Scientist: The target is a DUF1284 domain-containing protein from Candidatus Methanoperedenaceae: MIPKLRGHHLICLHFFKGEGYSEEFIKNIYNVLKNQKMKVADGADDICTKCPNLVEGKCASREYSDEDIRAQDTEALRLLELEPGMVVGWQNIAEMLPPILDEWRARFCNECKYSKVCFG

The starting antibody Fv, numbered sequentially along each chain: VH: QVQLQQSGTELKKPGASVKISCKATGYKITSFAAEWIKQRPGHGLEWIGEIYIRSGETNYNENFKGKATFTANTSSNTVYMQLSSLTSEDSAVYYCARTGITGTPDYWGQGTLVTVSA VL: DIVMTQSQKFMSTSVGDRVSVTCKASQNIDGVVAWYQEKPGQSPKTLIYSADKRASGVPDRFTGSASGTDFTLTITNVQSEDLAEYFCQQYADDPYTFGGGTKLEIK

Structure prediction before any mutation:
């Protein structure tokens, strides 16, 4: 079955360098990223299922509430011109990133603890 | 304007091979997956498989493994499908298509008729 | 493989009518269904993706819907140019299988 990815994962996981919350979380990301197609999710996705911050179907951390994460998802989908329920090629998304990446980074990556890892 | 132009009609003997070309204009083939569909009279549509040109990865319907082979030439912006060891069951119209952002074909070639007869 | 079943091979209707073409999946596919129109002498054309979303340029008289594993393409205000064969396809899991097709005749 095609894995599900929420909006900000469709962008940020193109820059994934093997850093995350736990070995199980990281292993799940690599397994998901072996797939060539992804289904756009609304809310918690197949990455979130192994995330220690997932509580009662909501993703929240010390830095971000579930509402904050959903707002990032909404903006990611707007920039990519995608909707929940669409099936998209992972390589197609990679081609869509260059024209939107400066705006994405300015809005969400300046305060992100992984910014130097993703773009370093 | 996006267009997919396929090579012309092929008449082949059983046991031969055929290579169908699908030349893309209006976009770079490295930016989209391509897929191939078989249509036999009275049998509807059958998905043969897909190629992700940038990575070179292919995904074949099990029924076509060993039968169909996908390749691409980025310099000529052309995708190819080769059918080997032809039998009468391979007589069909073959379509190439670009897999759009929606995950479905957004542009189709005009089709290539392959006829296999003794 | 996921089997897509279109139980009616032929349907007949009249201009201005409403017609529904049905398709059933052999398992849950989470709405990852497309509908295609193939007019005589033309290549297939995508009408609907993700069960209920219209492809670019498709008139709004074509609508898709889903209920569990049952999928429906509805054509309202049928026009003479809607003479075609209609296919469903699942693209949730490879191989991306098609239904057998439904030929729509316009009286």
């Amino acid at each position: 079955m095609i894995p599900k990815l929420r909006g900000h994962h469709l962008i940020c996981l193109h820059f994934f360098k093997g850093e995350g919350y736990s070995e199980e979380f990281i292993k799940n990301i690599y397994n998901v990223l072996k797939n060539q197609k992804m289904k756009v999710a609304d809310g918690a996705d197949d990455i979130c299922t192994k995330c220690p911050n997932l509580v009662e179907g909501k993703c929240a951390s010390r830095e971000y509430s579930d509402e904050d994460i959903r707002a990032q998802d909404t903006e990611a989908l707007r920039l990519l011109e995608l909707e929940p329920g669409m099936v998209v090629g992972w390589q197609n998304i990679a081609e869509m990133l260059p024209p939107i990446l400066d705006e994405w980074r300015a809005r969400f990556c300046n305060e992100c603890k992984y910014s130097k890892v993703c773009f370093g | 304007q996006v267009q997919l132009q396929q090579s012309g009609t092929e008449l082949k003997k059983p046991g031969a091979s055929v290579k169908i070309s699908c030349k893309a204009t209006g976009y770079k083939i490295t930016s989209f997956a391509a897929e191939w569909i078989k249509q036999r009279p009275g049998h509807g549509l059958e998905w043969i498989g897909e190629i992700y040109i940038r990575s070179g990865e292919t995904n074949y319907n099990e029924n076509f493994k060993g039968k169909a082979t996908f390749t691409a030439n980025t310099s000529s912006n052309t995708v190819y499908m080769q059918l080997s060891s032809l039998t009468s069951e391979d007589s069909a119209v073959y379509y190439c298509a670009r897999t759009g952002i929606t995950g479905t074909p957004d542009y189709w070639g005009q089709g290539t008729l392959v006829t296999v007869s003794a | 493989d996921i089997v897509m079943t279109q139980s009616q091979k032929f349907m007949s209707t009249s201009v201005g009518d409403r017609v529904s073409v049905t398709c059933k999946a052999s398992q849950n596919i989470d709405g990852v269904v497309a509908w295609y129109q193939e007019k005589p002498g033309q290549s297939p054309k995508t009408l609907i993706y993700s069960a209920d979303k219209r492809a670019s340029g498709v008139p709004d008289r074509f609508t898709g819907s889903a209920s569990g594993t049952d999928f429906t393409l509805t054509i309202t205000n049928v026009q003479s140019e809607d003479l075609a064969e209609y296919f469903c396809q699942q693209y949730a899991d490879d191989p991306y299988t098609f239904g057998g097709g439904t030929k729509l005749e316009i009286k």

Colleague: All structures and binding outcomes here are computer predictions, not measurements.

Scientist: Would ordering light alanine 92 to proline give me a better binder?

Colleague: No, a far worse one is predicted. Ala92 in CDR-L3 grazes the target's Met1 and Ile2, and with proline no reliable pose emerges. Its ring may constrain the loop's backbone unfavorably.

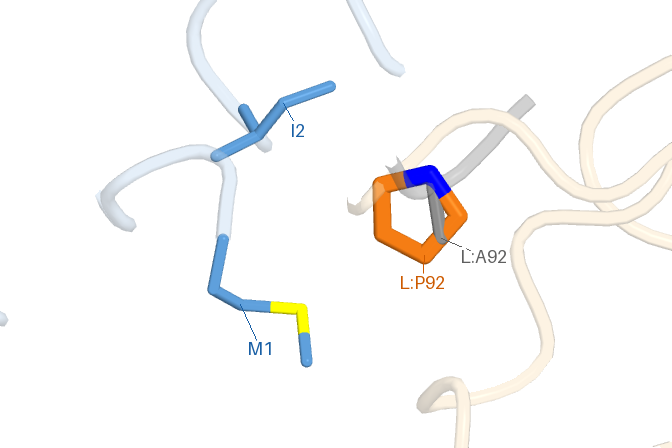
Light alanine 92 (gray) to proline (orange), with target Met1 and Ile2 (blue). Each close-up shows one of several predicted models, with close polar atoms joined by dashes; the text goes by what most predictions agree on, which may be fewer bonds.

Scientist: Imagine swapping only heavy phenylalanine 32 to tryptophan. How would affinity compare?

Colleague: Predicted affinity is roughly unchanged. Either ring in CDR-H1 only brushes the target's Asn92, so the starting design stays our template.

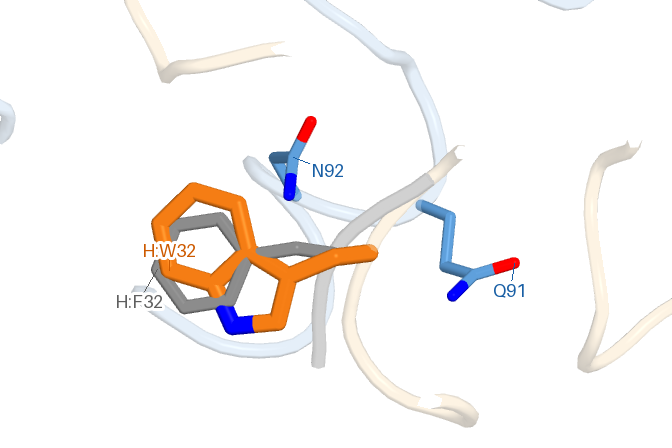
Heavy phenylalanine 32 to tryptophan, with target Gln91 and Asn92.

Scientist: Is light aspartate 30 to tyrosine a gain or a loss?

Colleague: A predicted wash. Asp30 in CDR-L1 forms salt bridges with the target's Lys4 and Lys39. Tyrosine instead lies against target Met1 and Ile2, hydrogen-bonding to Met1's backbone. The pose shifts, and the heavy chain loses two salt bridges but gains packing, which may even things out.

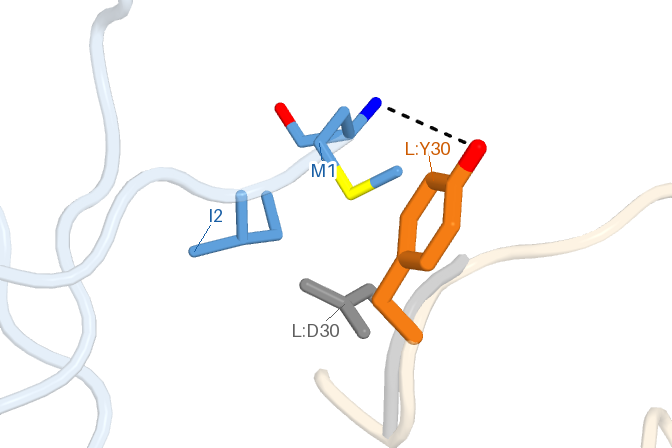
Light aspartate 30 to tyrosine, with target Met1 and Ile2, the old binder overlaid on the new pose.

Scientist: Which binds more tightly, heavy serine 31 to histidine or the template?

Colleague: The template, by a large predicted margin. Ser31 in CDR-H1 hydrogen-bonds through its backbone to the target's Asn92, while histidine yields no dependable pose. Perhaps the ring is too bulky beside that helix.

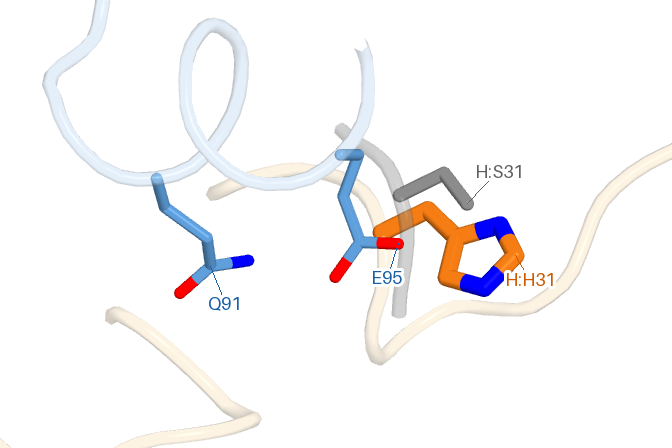
Heavy serine 31 to histidine, with target Gln91 and Glu95.

Scientist: Would heavy phenylalanine 32 to isoleucine make a better binder?

Colleague: No, an equivalent one is expected. Isoleucine also just skims the target's Asn92, though heavy Ile101 picks up target Val88. Position 32 seems tolerant of different hydrophobic shapes.

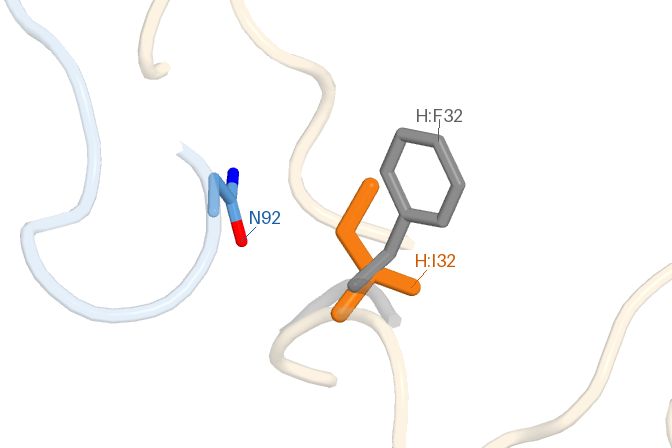
Heavy phenylalanine 32 to isoleucine, with target Asn92.

Scientist: Suppose the only swap is heavy glycine 103 to alanine. What happens to affinity?

Colleague: Predicted affinity is higher. Gly103 in CDR-H3 makes a backbone hydrogen bond with the target's Val87, whereas alanine nestles against target Lys37 and Val87. The methyl probably fills a small gap, outweighing light Lys53's lost salt bridge to target Glu83. This becomes the template.

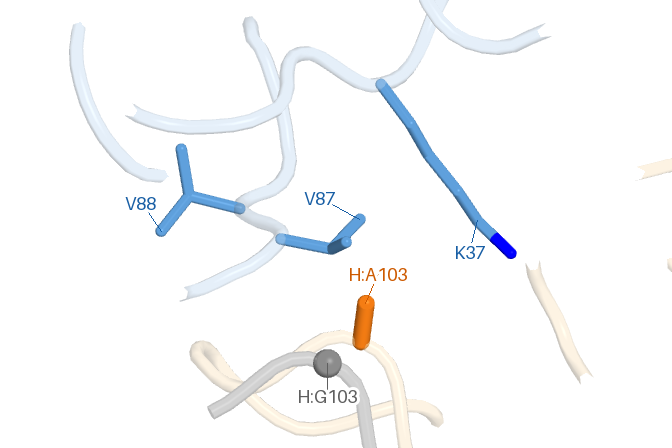
Heavy glycine 103 to alanine, with target Lys37, Val87 and Val88.

Scientist: Is light glycine 31 to aspartate a gain or a loss?

Colleague: Seemingly a gain in predicted binding, and it carries forward. Neither residue steadily touches the target, so direct contacts don't explain it. Neighboring light Asp30 adds packing against target Lys39, so replacing flexible glycine may steady CDR-L1.

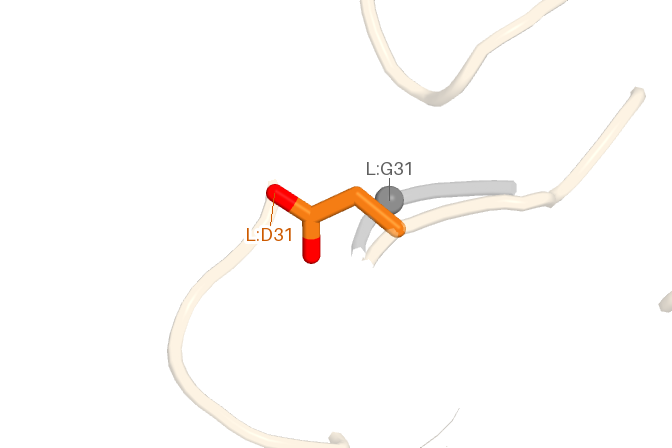
Light glycine 31 to aspartate, with no target residue close enough to draw.

Scientist: Compare heavy serine 55 to aspartate with the template. Which binds more tightly?

Colleague: Neither; the predictions look equivalent. Ser55 in CDR-H2 grazes the target's Gln36, while aspartate hydrogen-bonds to both Gln36 and Gln91. Those bonds may only repay the cost of drawing a charge out of water.

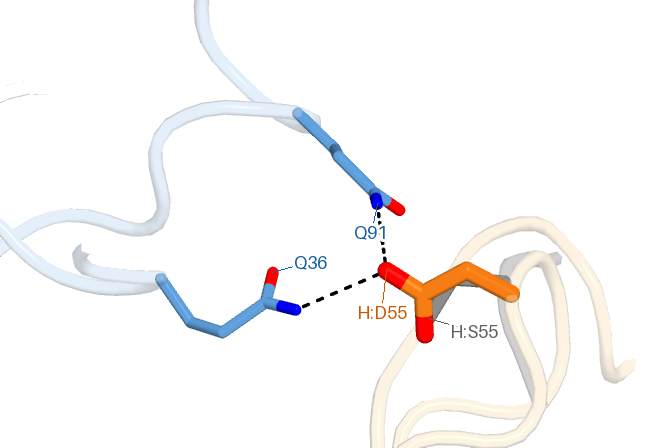
Heavy serine 55 to aspartate, with target Gln36 and Gln91.

Scientist: Would ordering light asparagine 28 to glutamine improve on the template?

Colleague: No, it is predicted to bind worse. Asn28 in CDR-L1 brushes the target's Met1, while the longer glutamine finds no lasting contact. Light Asp30 loses its bridge to target Lys4 and its backbone bond to Lys39, which probably outweighs the heavy chain's new contacts.

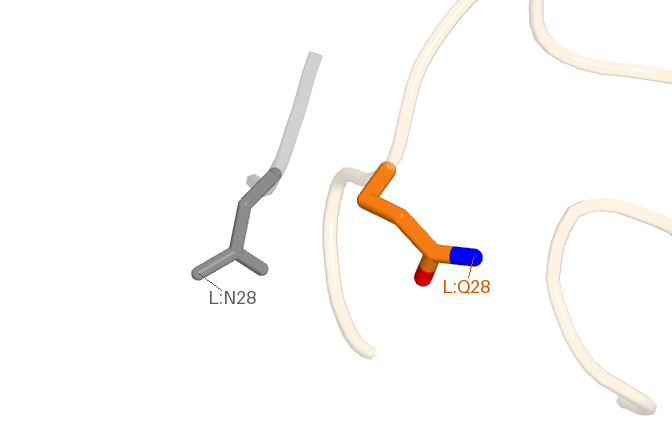
Light asparagine 28 to glutamine, with no target residue close enough to draw.

Scientist: Imagine three swaps together: heavy lysine 28 to threonine, heavy arginine 54 to lysine and light lysine 53 to phenylalanine. How would affinity compare?

Colleague: It is predicted to be higher, and all three enter the template. Heavy 28 makes no steady contact either way, and heavy 54 keeps its packing on target Gln91 and bridge to Glu95. In CDR-L2, Lys53, which in this template again bridges target Glu83 and touches Met86, gives way to a ring lying across Glu83, Gly85 and Met86. Heavy Ile101 gains a backbone bond to target Gly89, and light Ser50 moves its hydrogen bond from target Gly85 to Val87. The broader packing may help, but no single swap can take the credit.

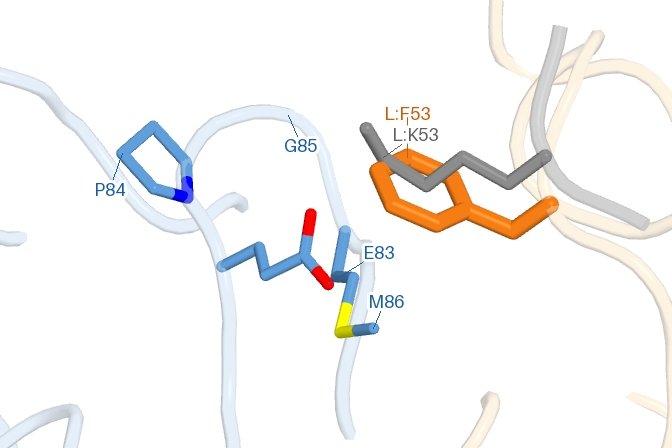
Light lysine 53 to phenylalanine, with target Glu83 through Met86.

Scientist: Gain or loss for heavy lysine 54 to arginine, heavy alanine 103 to glycine and light phenylalanine 53 to lysine, combined?

Colleague: A predicted loss. Heavy 54 keeps its contacts, but the methyl's packing and the ring's spread disappear, as do the backbone bonds just gained. The bridge to target Glu83 and Gly103's bond to target Val87 return, apparently without compensating. This step can't apportion the loss, though it fits alanine's earlier advantage.

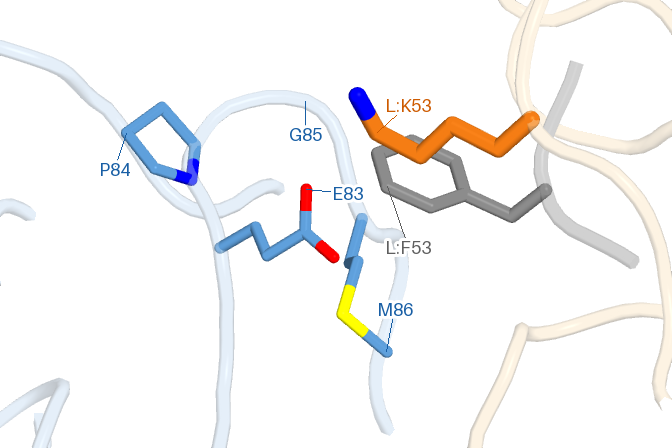
Light phenylalanine 53 to lysine, with target Glu83 through Met86.

Scientist: Which holds the target more tightly, heavy alanine 103 to phenylalanine or the template?

Colleague: The template, as modelled. The ring leaves the target's Val87 and presses on Gln36, Lys37 and Gly89. Heavy Glu50, Lys54 and Glu57 lose their polar links to target Lys37, Glu95 and Gln36, respectively. The space seems to suit a methyl but not a ring.

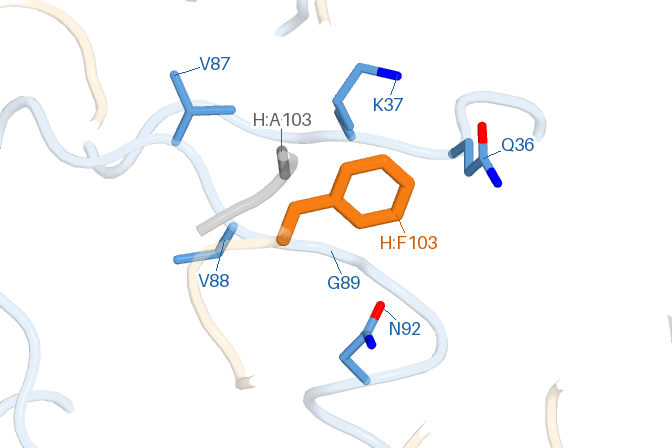
Heavy alanine 103 to phenylalanine, with target Gln36, Lys37, Val87 through Gly89, and Asn92.

Scientist: Would light alanine 92 to leucine give me a better binder?

Colleague: No, an equivalent one is predicted. Ala92 now rests on the target's Met1, while leucine only grazes Ile2 and Lys37. The heavy chain loses two salt bridges but gains hydrogen bonds to target Gln91. Since leucine is tolerated, proline's trouble probably isn't size.

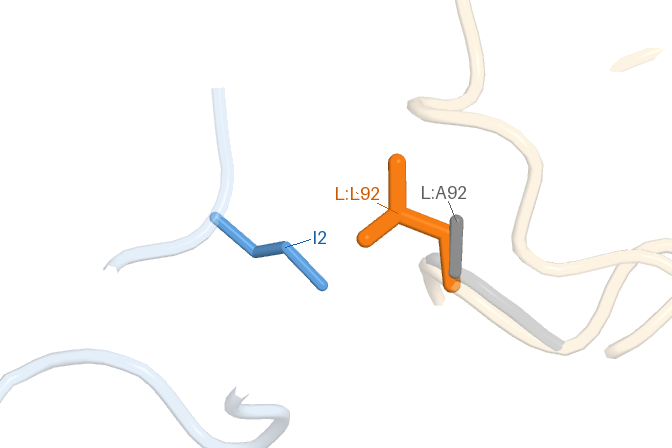
Light alanine 92 to leucine, with target Ile2, the old binder overlaid on the new pose.

Scientist: Picture just heavy threonine 99 to valine. How would affinity compare?

Colleague: Computed affinity is comparable. These similarly shaped CDR-H3 residues both skim the target's Asn92, so the hydroxyl seems dispensable. Heavy Tyr52 and light Tyr96 add contacts with target Lys37, without evident benefit.

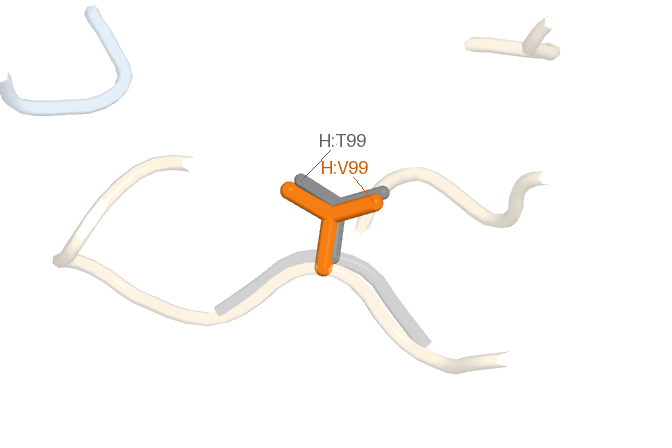
Heavy threonine 99 to valine, with no target residue close enough to draw.

Scientist: Is light serine 50 to glycine a gain or a loss?

Colleague: Seemingly a loss, going by the prediction. Ser50 in CDR-L2 hydrogen-bonds to the backbone of the target's Val87, and glycine keeps no steady contact. The hydroxyl likely helps hold that strand.

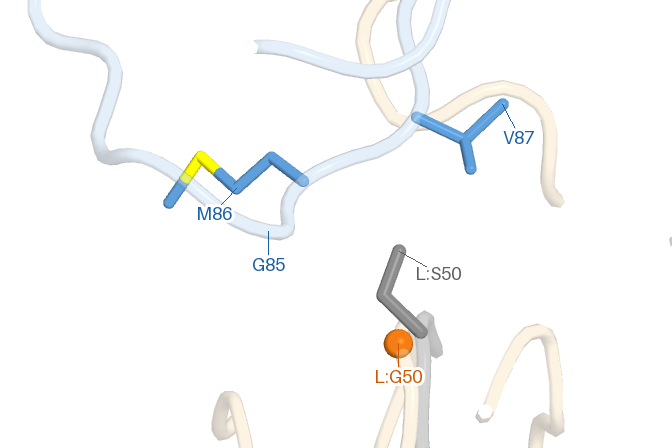
Light serine 50 to glycine, with target Gly85, Met86 and Val87.

Scientist: Compare light aspartate 93 to glycine with the template. Which binds more tightly?

Colleague: Neither, in the predictions. Asp93 in CDR-L3 only brushes the target's Met1, so glycine apparently gives up little by losing that touch.

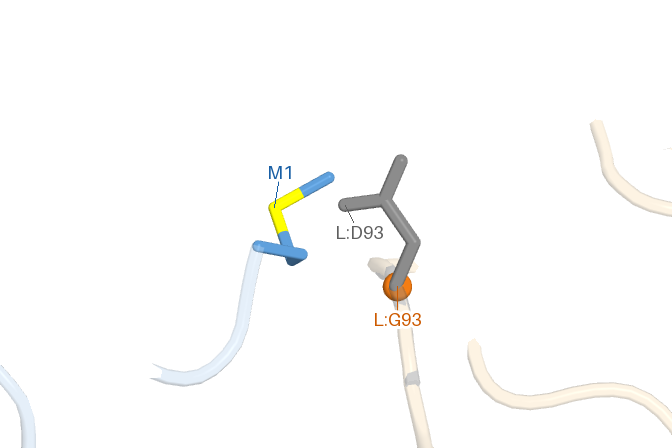
Light aspartate 93 to glycine, with target Met1.

Scientist: Which design is best overall?

Colleague: The template with heavy Thr28, Lys54 and Ala103 and light Asp31 and Phe53. It is predicted to bind far better than the start, with moderate confidence in its interface: VH: QVQLQQSGTELKKPGASVKISCKATGYTITSFAAEWIKQRPGHGLEWIGEIYIKSGETNYNENFKGKATFTANTSSNTVYMQLSSLTSEDSAVYYCARTGITATPDYWGQGTLVTVSA VL: DIVMTQSQKFMSTSVGDRVSVTCKASQNIDDVVAWYQEKPGQSPKTLIYSADFRASGVPDRFTGSASGTDFTLTITNVQSEDLAEYFCQQYADDPYTFGGGTKLEIK

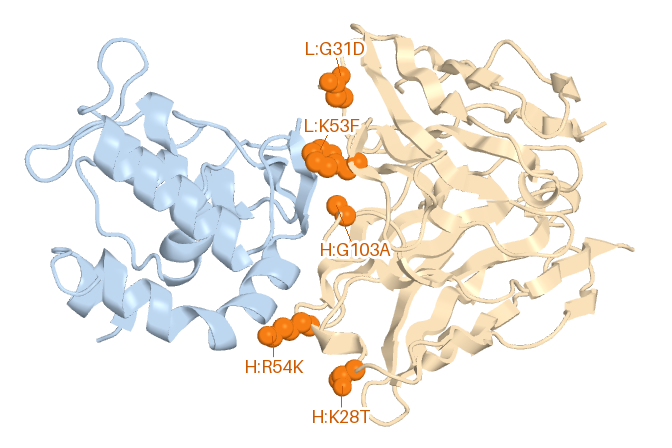
The final complex, target pale blue and binder pale orange, with changed side chains as orange spheres.

Scientist: What does this target want from a binder?

Colleague: The predictions favor close packing along its strand from Gly85 to Gly89. That means a small alanine at heavy 103, hydrophobic heavy Ile101 and light Val32 and Tyr91, and a hydroxyl at light 50. Light Phe53 fits too, though its advantage appears only alongside other swaps. Aspartate is preferred over glycine at light 31.

Around that core, charges pair up: light Asp30 with target Lys4 and Lys39, heavy Glu50 with target Lys37, and a basic heavy 54 with target Glu95. Some can be traded for other contacts at little predicted cost, and extra hydrogen bonds don't guarantee a gain.

The predictions argue most strongly against proline at light 92 and histidine at heavy 31, and also against phenylalanine at heavy 103, glutamine at light 28 and glycine at light 50.